Side-chain edits in a minibinder for a Nitrospirales CBS domain-containing protein

A lone histidine stood among the hydrophobic side chains and arginines of the binding site on the target, a CBS domain-containing protein from Nitrospirales.

Target sequence: MIVREIMTTDVRFVTGDMTIEDAVGMMRKAKVQTIPVVGPDGLFAGMFTVRMFLKKALPAYIRSGDLPDVRFAPDLPQFHETLNQMRTAAVSTVMDVNHPTVVAENSALECAALLINTKRRIRSVPVVNAANQLIGLVTGWDIIKNLYQ

Starting 93-residue minibinder: GVKMSEKSKEKFAELLLRLFLALVKAPQYEDYLDIFYEIIIYYLAGDPKEQKEMTKVLIDEIKEHMEETGETSEDQEKAIEVAKEALDFLESQ

All structures and binding outcomes below came from computation, not experiment. Initially, binder helix 1 lay against that histidine, His80, and the target's Leu58, Leu76 and Phe79, while helix 2 covered target Gln33, Val50, Phe53 and Leu54. Each round edited the baseline, meaning the best binder up to that point.

Round 1. With methionine in place of Arg18 and isoleucine in place of Leu21, both on helix 1, the predicted interaction benefited greatly. Arg18 had lacked a stable partner and Leu21 had only grazed target Phe72. Met18 reached target Val70, Arg71 and Leu76, and Ile21 met target Ile62 and Val70. Added hydrophobic packing probably helped, though neither edit was tested alone. Both were kept.

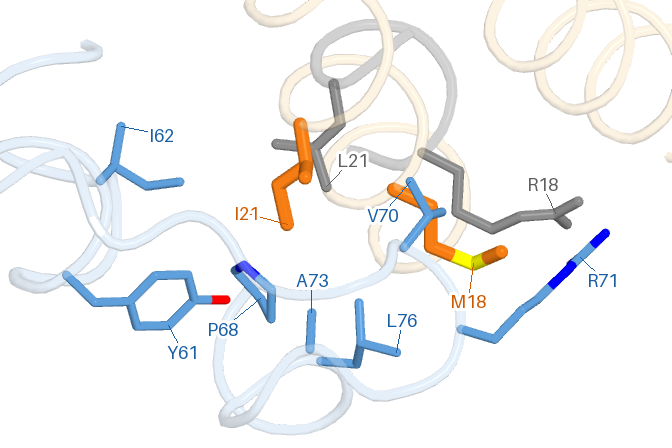
Binder Arg18 to methionine and Leu21 to isoleucine, with old side chains gray, new ones orange and target residues, including Ile62, Val70 and Leu76, blue. Here and below, any dashes link polar atoms that lie close in one sampled model; the text follows the consensus of the predictions, so the two can differ.

Round 2. Lysine in place of the binder's Val24, on helix 1, was computed to stabilize binding. Valine had scarcely reached target Leu67, whereas lysine rested against both it and target Ile62, suggesting that its long aliphatic stem spanned a gap. The edit entered the baseline.

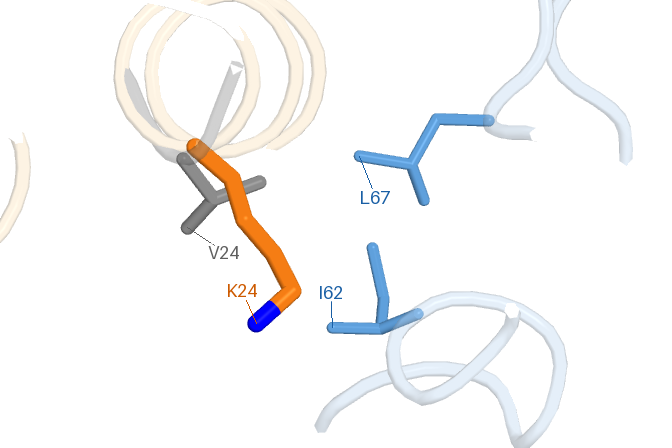
Binder Val24 to lysine, beside target Ile62 and Leu67.

Round 3. With tyrosine in place of Asp47 and lysine in place of Glu85, the binder was predicted to hold the target far less firmly. Tyrosine, in the loop after helix 2, still touched target Arg28 but gave up the aspartate's salt bridge, a plausible cause. Position 85, on helix 4, made no lasting contact either way. Both edits were dropped.

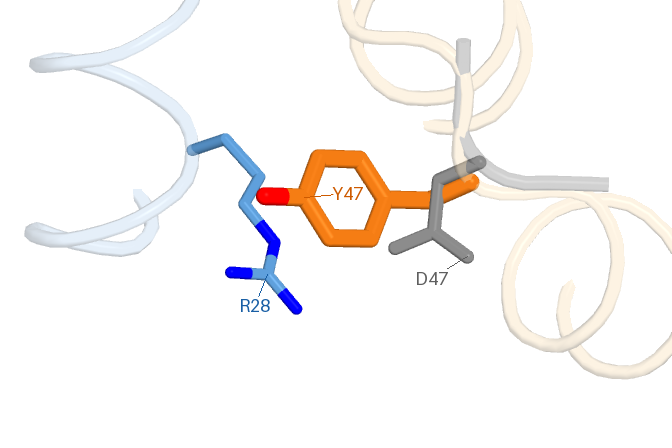
Binder Asp47 to tyrosine, beside target Arg28.

Round 4. With methionine in place of Leu17 and phenylalanine in place of Met18, the modelled interaction suffered badly. Position 17 exchanged target Pro59 for Ile62, while Phe18 kept target Leu76 and added Val70 and Arg71. Other helix 1 residues lost target Tyr61, Ile62 and Pro77, so the new shapes may have unsettled the helix's fit. The baseline stood.

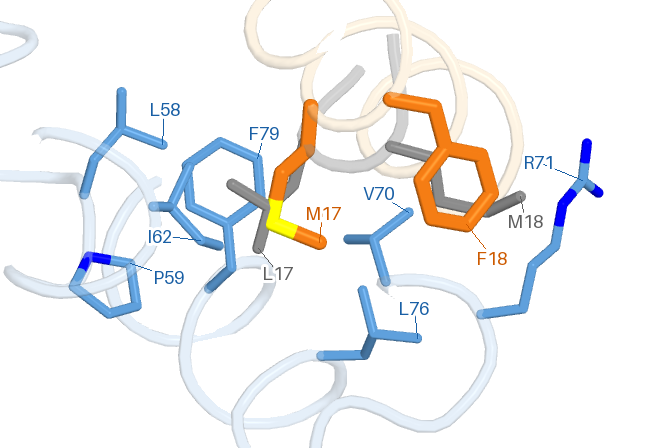
Binder Leu17 to methionine and Met18 to phenylalanine, among target Pro59, Val70, Leu76 and Phe79.

Round 5. For leucine in place of Tyr37 and glutamate in place of Lys78, the computed verdict was stronger binding. On helix 2, leucine covered the same target residues as tyrosine: Gln33, Val50, Arg51 and Leu54. On helix 4, position 78 traded one like-charged target neighbour, Arg71, for another, Asp69. Binder Phe20 gained target Leu54, perhaps reflecting a closer fit, but the credit could not be divided. Both edits were carried forward.

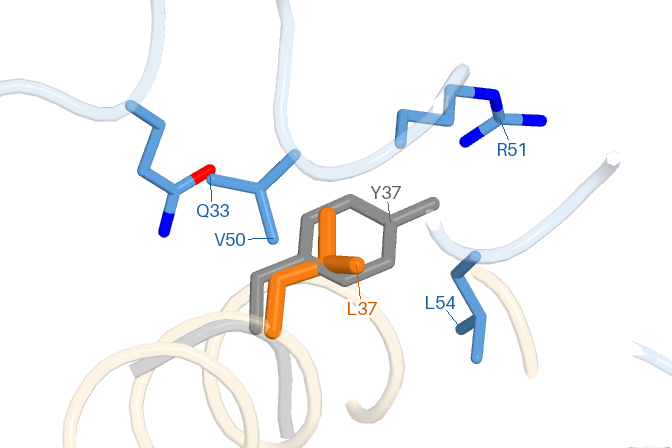
Binder Tyr37 to leucine, among target Gln33, Val50, Arg51 and Leu54.

Round 6. With methionine in place of Phe20, on helix 1, the binder was expected to grip the target less firmly. Methionine retained target Leu58 and Ile62 but missed Leu54, suggesting that the broad aromatic ring better covered this hydrophobic patch. Phenylalanine stayed.

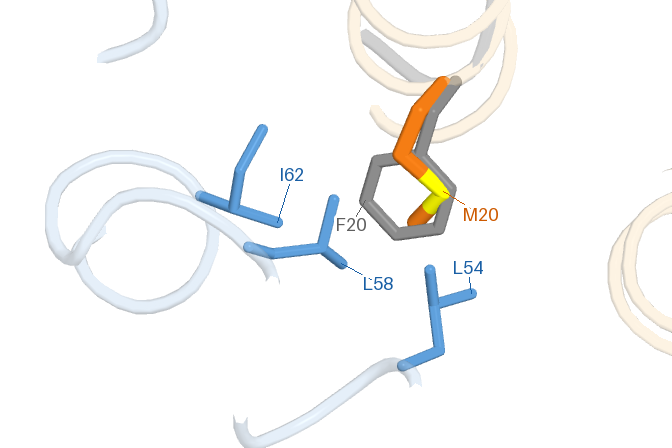
Binder Phe20 to methionine, facing target Leu54, Leu58 and Ile62.

Round 7. With phenylalanine in place of Lys24 and aspartate in place of Glu30, the predicted interaction suffered heavily. Phe24 kept target Leu67 but lost Ile62. On helix 2, the shorter acid apparently could not sustain glutamate's salt bridge to target Arg121. Either loss could have mattered, and neither edit was kept.

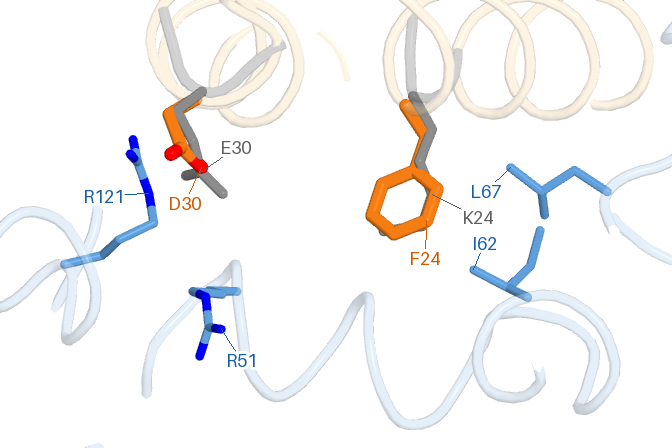
Binder Lys24 to phenylalanine and Glu30 to aspartate, with target Ile62, Leu67 and Arg121.

Round 8. Valine in place of Phe20, with asparagine in place of Ala45, was computed to destabilize binding. Of the ring's target partners, Leu54, Leu58 and Ile62, valine reached only Leu58. Asn45, ending helix 2, settled against target Arg28, which alanine had just brushed. As in round 6, reduced coverage at position 20 was a likely cost. The pair was discarded.

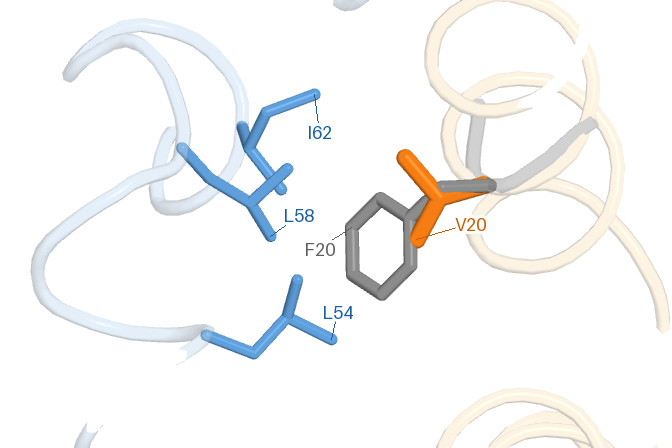
Binder Phe20 to valine, facing target Leu54, Leu58 and Ile62.

Round 9. With methionine in place of Leu17 and tyrosine in place of Glu78, the modelled binder held the target much less firmly. Met17 kept leucine's partners and added target Ile62, while Tyr78 stayed on target Val70 without the like-charge pairing. These contacts did not explain the decline, although other helix 1 residues lost target Ile62, Arg71 and Phe79. The baseline was unchanged.

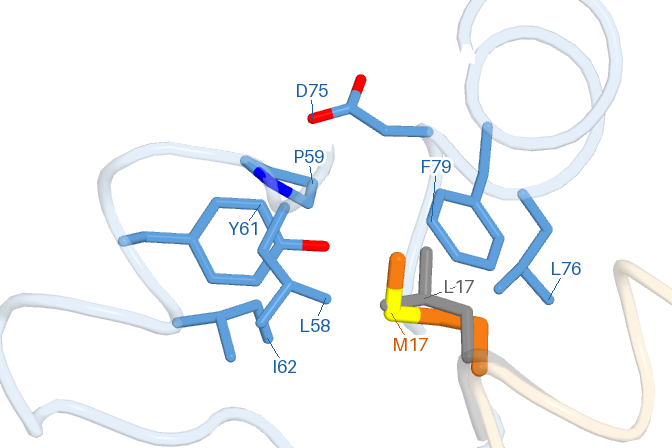
Binder Leu17 to methionine, among target Pro59, Ile62, Leu76 and Phe79.

Round 10. With glutamate in place of Leu33, aspartate in place of both Glu38 and Gly46, and valine in place of Pro48, the predicted interaction benefited. On helix 2, Glu33 formed salt bridges with target Arg51 and Arg121, which leucine had only skimmed, and Asp38 preserved a hydrogen bond to target Gln33. In the following loop, Asp46 gained a salt bridge to target Arg87. Position 48, on helix 3, remained without a stable partner. Better charge pairing probably contributed, and all four edits were adopted together.

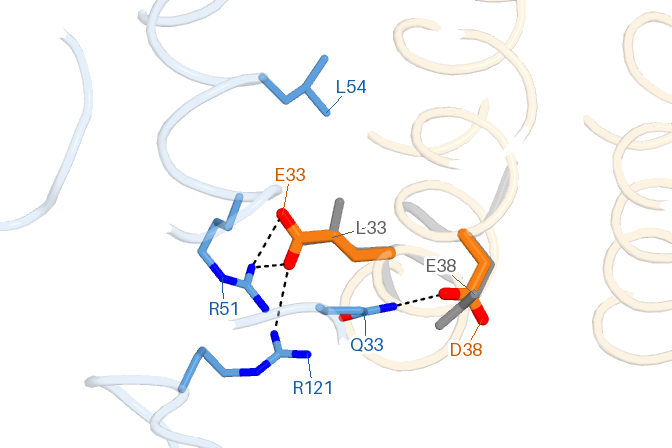
Binder Leu33 to glutamate and Glu38 to aspartate, with target Gln33, Arg51 and Arg121.

Round 11. For tyrosine in place of Glu6 and tryptophan in place of Ile21, the computed verdict was weaker binding. Early in helix 1, position 6 switched its hydrogen bond from target His80 to Glu81. Trp21 exchanged target Tyr61 for Gly65, and binder lysines 24 and 25 lost their contacts with the target loop at Leu67 and Pro68, possibly displaced by the bulky indole. Both edits were dropped.

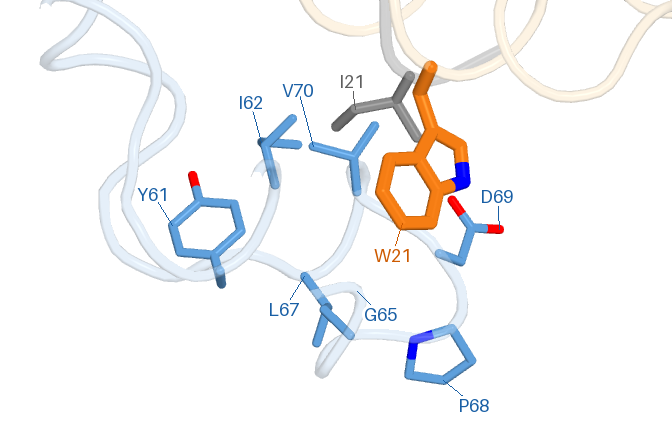
Binder Ile21 to tryptophan, among target Tyr61, Ile62, Gly65 and Val70.

Round 12. With leucine in place of both Lys25 and Phe36, the binder's predicted hold was far weaker. On helix 1, Leu25 still touched target Leu67 but could not donate lysine's hydrogen bond to the backbone of target Pro68. On helix 2, Leu36 lost the ring's contact with target Leu54. Both losses may have counted, and the baseline stood.

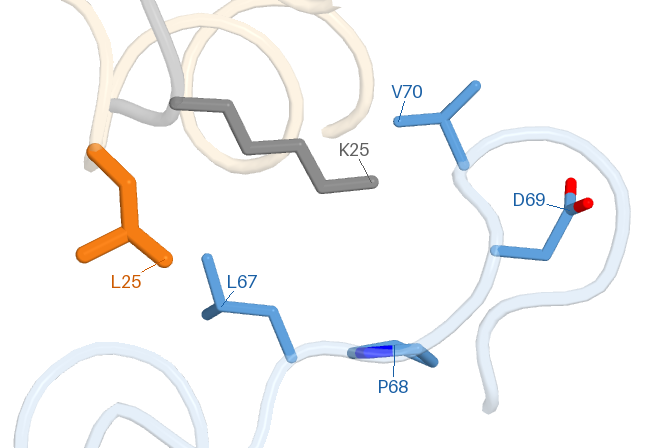
Binder Lys25 to leucine, beside target Leu67 and Pro68.

Round 13. With alanine in place of both Leu17 and Ile40, the modelled interaction suffered greatly. Position 17 lost target Pro59 and Leu76, keeping Phe79, while position 40, on helix 2, lost target Val50 and Phe53, keeping Leu54. Methyl groups presumably left both hydrophobic patches underfilled. Neither edit was retained.

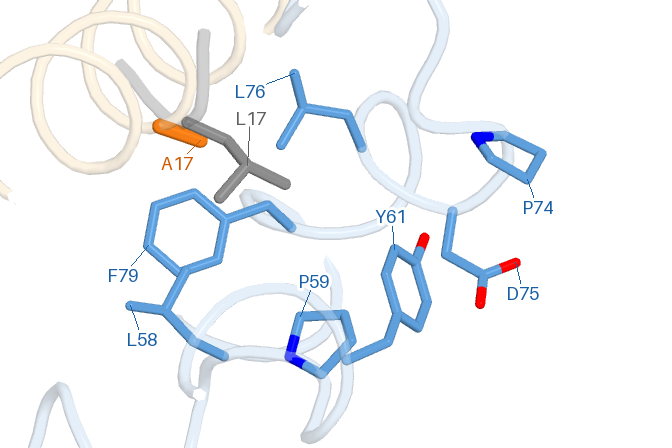
Binder Leu17 to alanine, among target Pro59, Leu76 and Phe79.

Round 14. Asparagine in place of Lys9, with proline in place of Leu37, was predicted to destabilize binding. On helix 1, Asn9 only grazed target His80, where lysine had rested. Pro37 lost target Arg51 and Leu54 and, lacking a backbone amide hydrogen, may also have distorted helix 2. The pair was set aside.

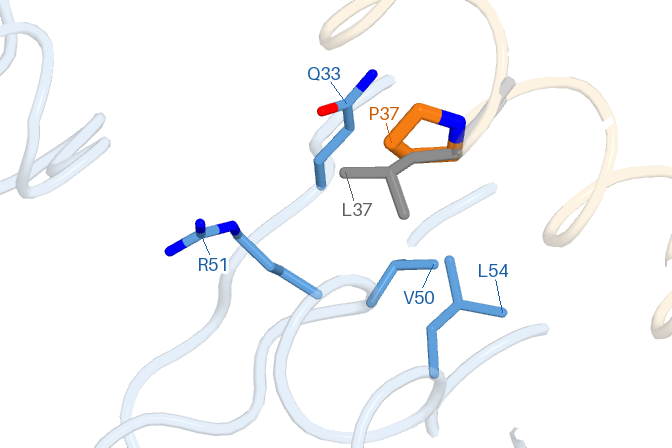
Binder Leu37 to proline, among target Gln33, Val50, Arg51 and Leu54.

Round 15. With proline in place of Ala22, the binder was expected to hold the target far less firmly. Alanine's marginal contact with target Val70 vanished, binder Ile21 and Glu78 also lost that residue, and binder Lys25 lost its hydrogen bond to target Pro68. These wider losses suggested a distortion of helix 1. Alanine stayed.

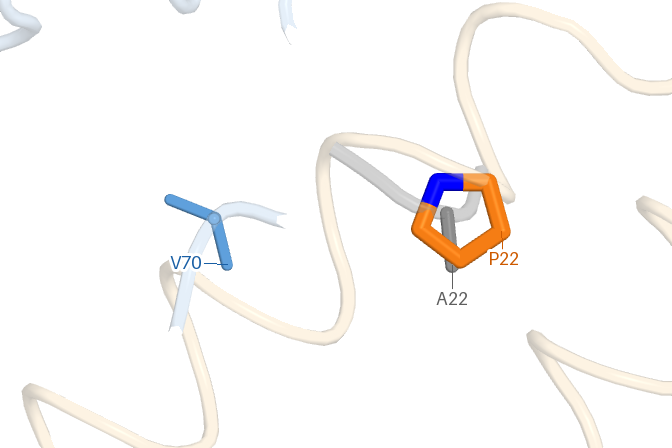
Binder Ala22 to proline, beside target Val70.

Round 16. With serine in place of Met18 and alanine in place of Leu37, the computed interaction suffered severely. Serine lost target Arg71 and hardly reached Val70 or Leu76, while alanine kept only target Val50 among leucine's partners. Both side chains seemed too small for these surfaces, and neither was kept.

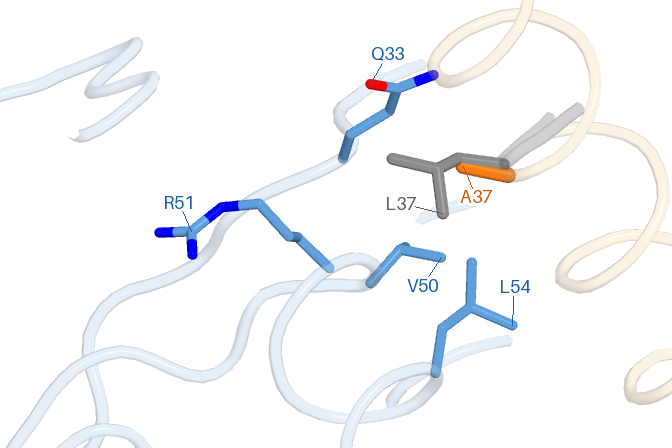
Binder Leu37 to alanine, among target Gln33, Val50, Arg51 and Leu54.

Round 17. Serine in place of Lys9, with leucine in place of Phe89, was about neutral for predicted binding. Serine gave up most of lysine's contact with target His80, and position 89, on helix 4, had no stable partner before or after. The lysine's packing therefore appeared dispensable, but the baseline was retained.

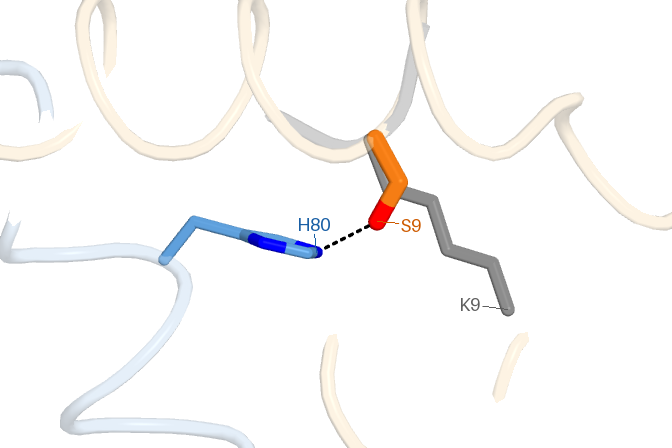
Binder Lys9 to serine, beside target His80.

The best design came from round 10, and its predicted binding was far better than the starting binder's, with a confidently modelled interface. It had acquired Met18, Ile21, Lys24, Glu33, Leu37, Asp38, Asp46, Val48 and Glu78.

Final sequence: GVKMSEKSKEKFAELLLMLFIALKKAPQYEDYEDIFLDIIIYYLADDVKEQKEMTKVLIDEIKEHMEETGETSEDQEEAIEVAKEALDFLESQ

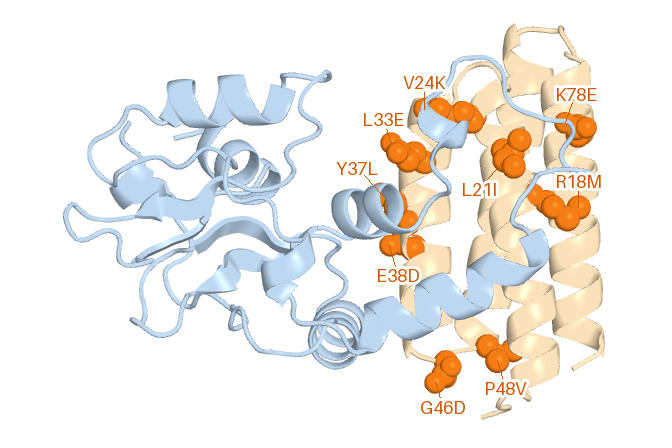
The final complex, with the target pale blue, the binder pale orange and side chains differing from the start as orange spheres.

Overall, the predictions favored a fitted hydrophobic centre bordered by acids, although most edits were judged only in combination. On binder helix 1, they favored medium-sized nonpolar Leu17, Met18 and Ile21 against the target surface formed by Ile62, Val70, Leu76 and Phe79, and aromatic Phe20 across target Leu54, Leu58 and Ile62. Lysines at binder positions 24 and 25 supplied reach and a hydrogen bond to the target loop at Leu67 and Pro68. On helix 2, hydrophobic Phe36, Leu37 and Ile40 covered target Val50, Phe53 and Leu54. Acids at binder positions 30, 33, 34, 46 and 47 complemented target arginines 28, 51, 87, 121 and 123. The predictions disfavored binder variants with proline within either contact helix, very small side chains at 17, 18, 37 or 40, methionine at 17, no ring at 20 or 36, aromatic bulk at 18, 21 or 24, or broken polar contacts at 25, 30 or 47.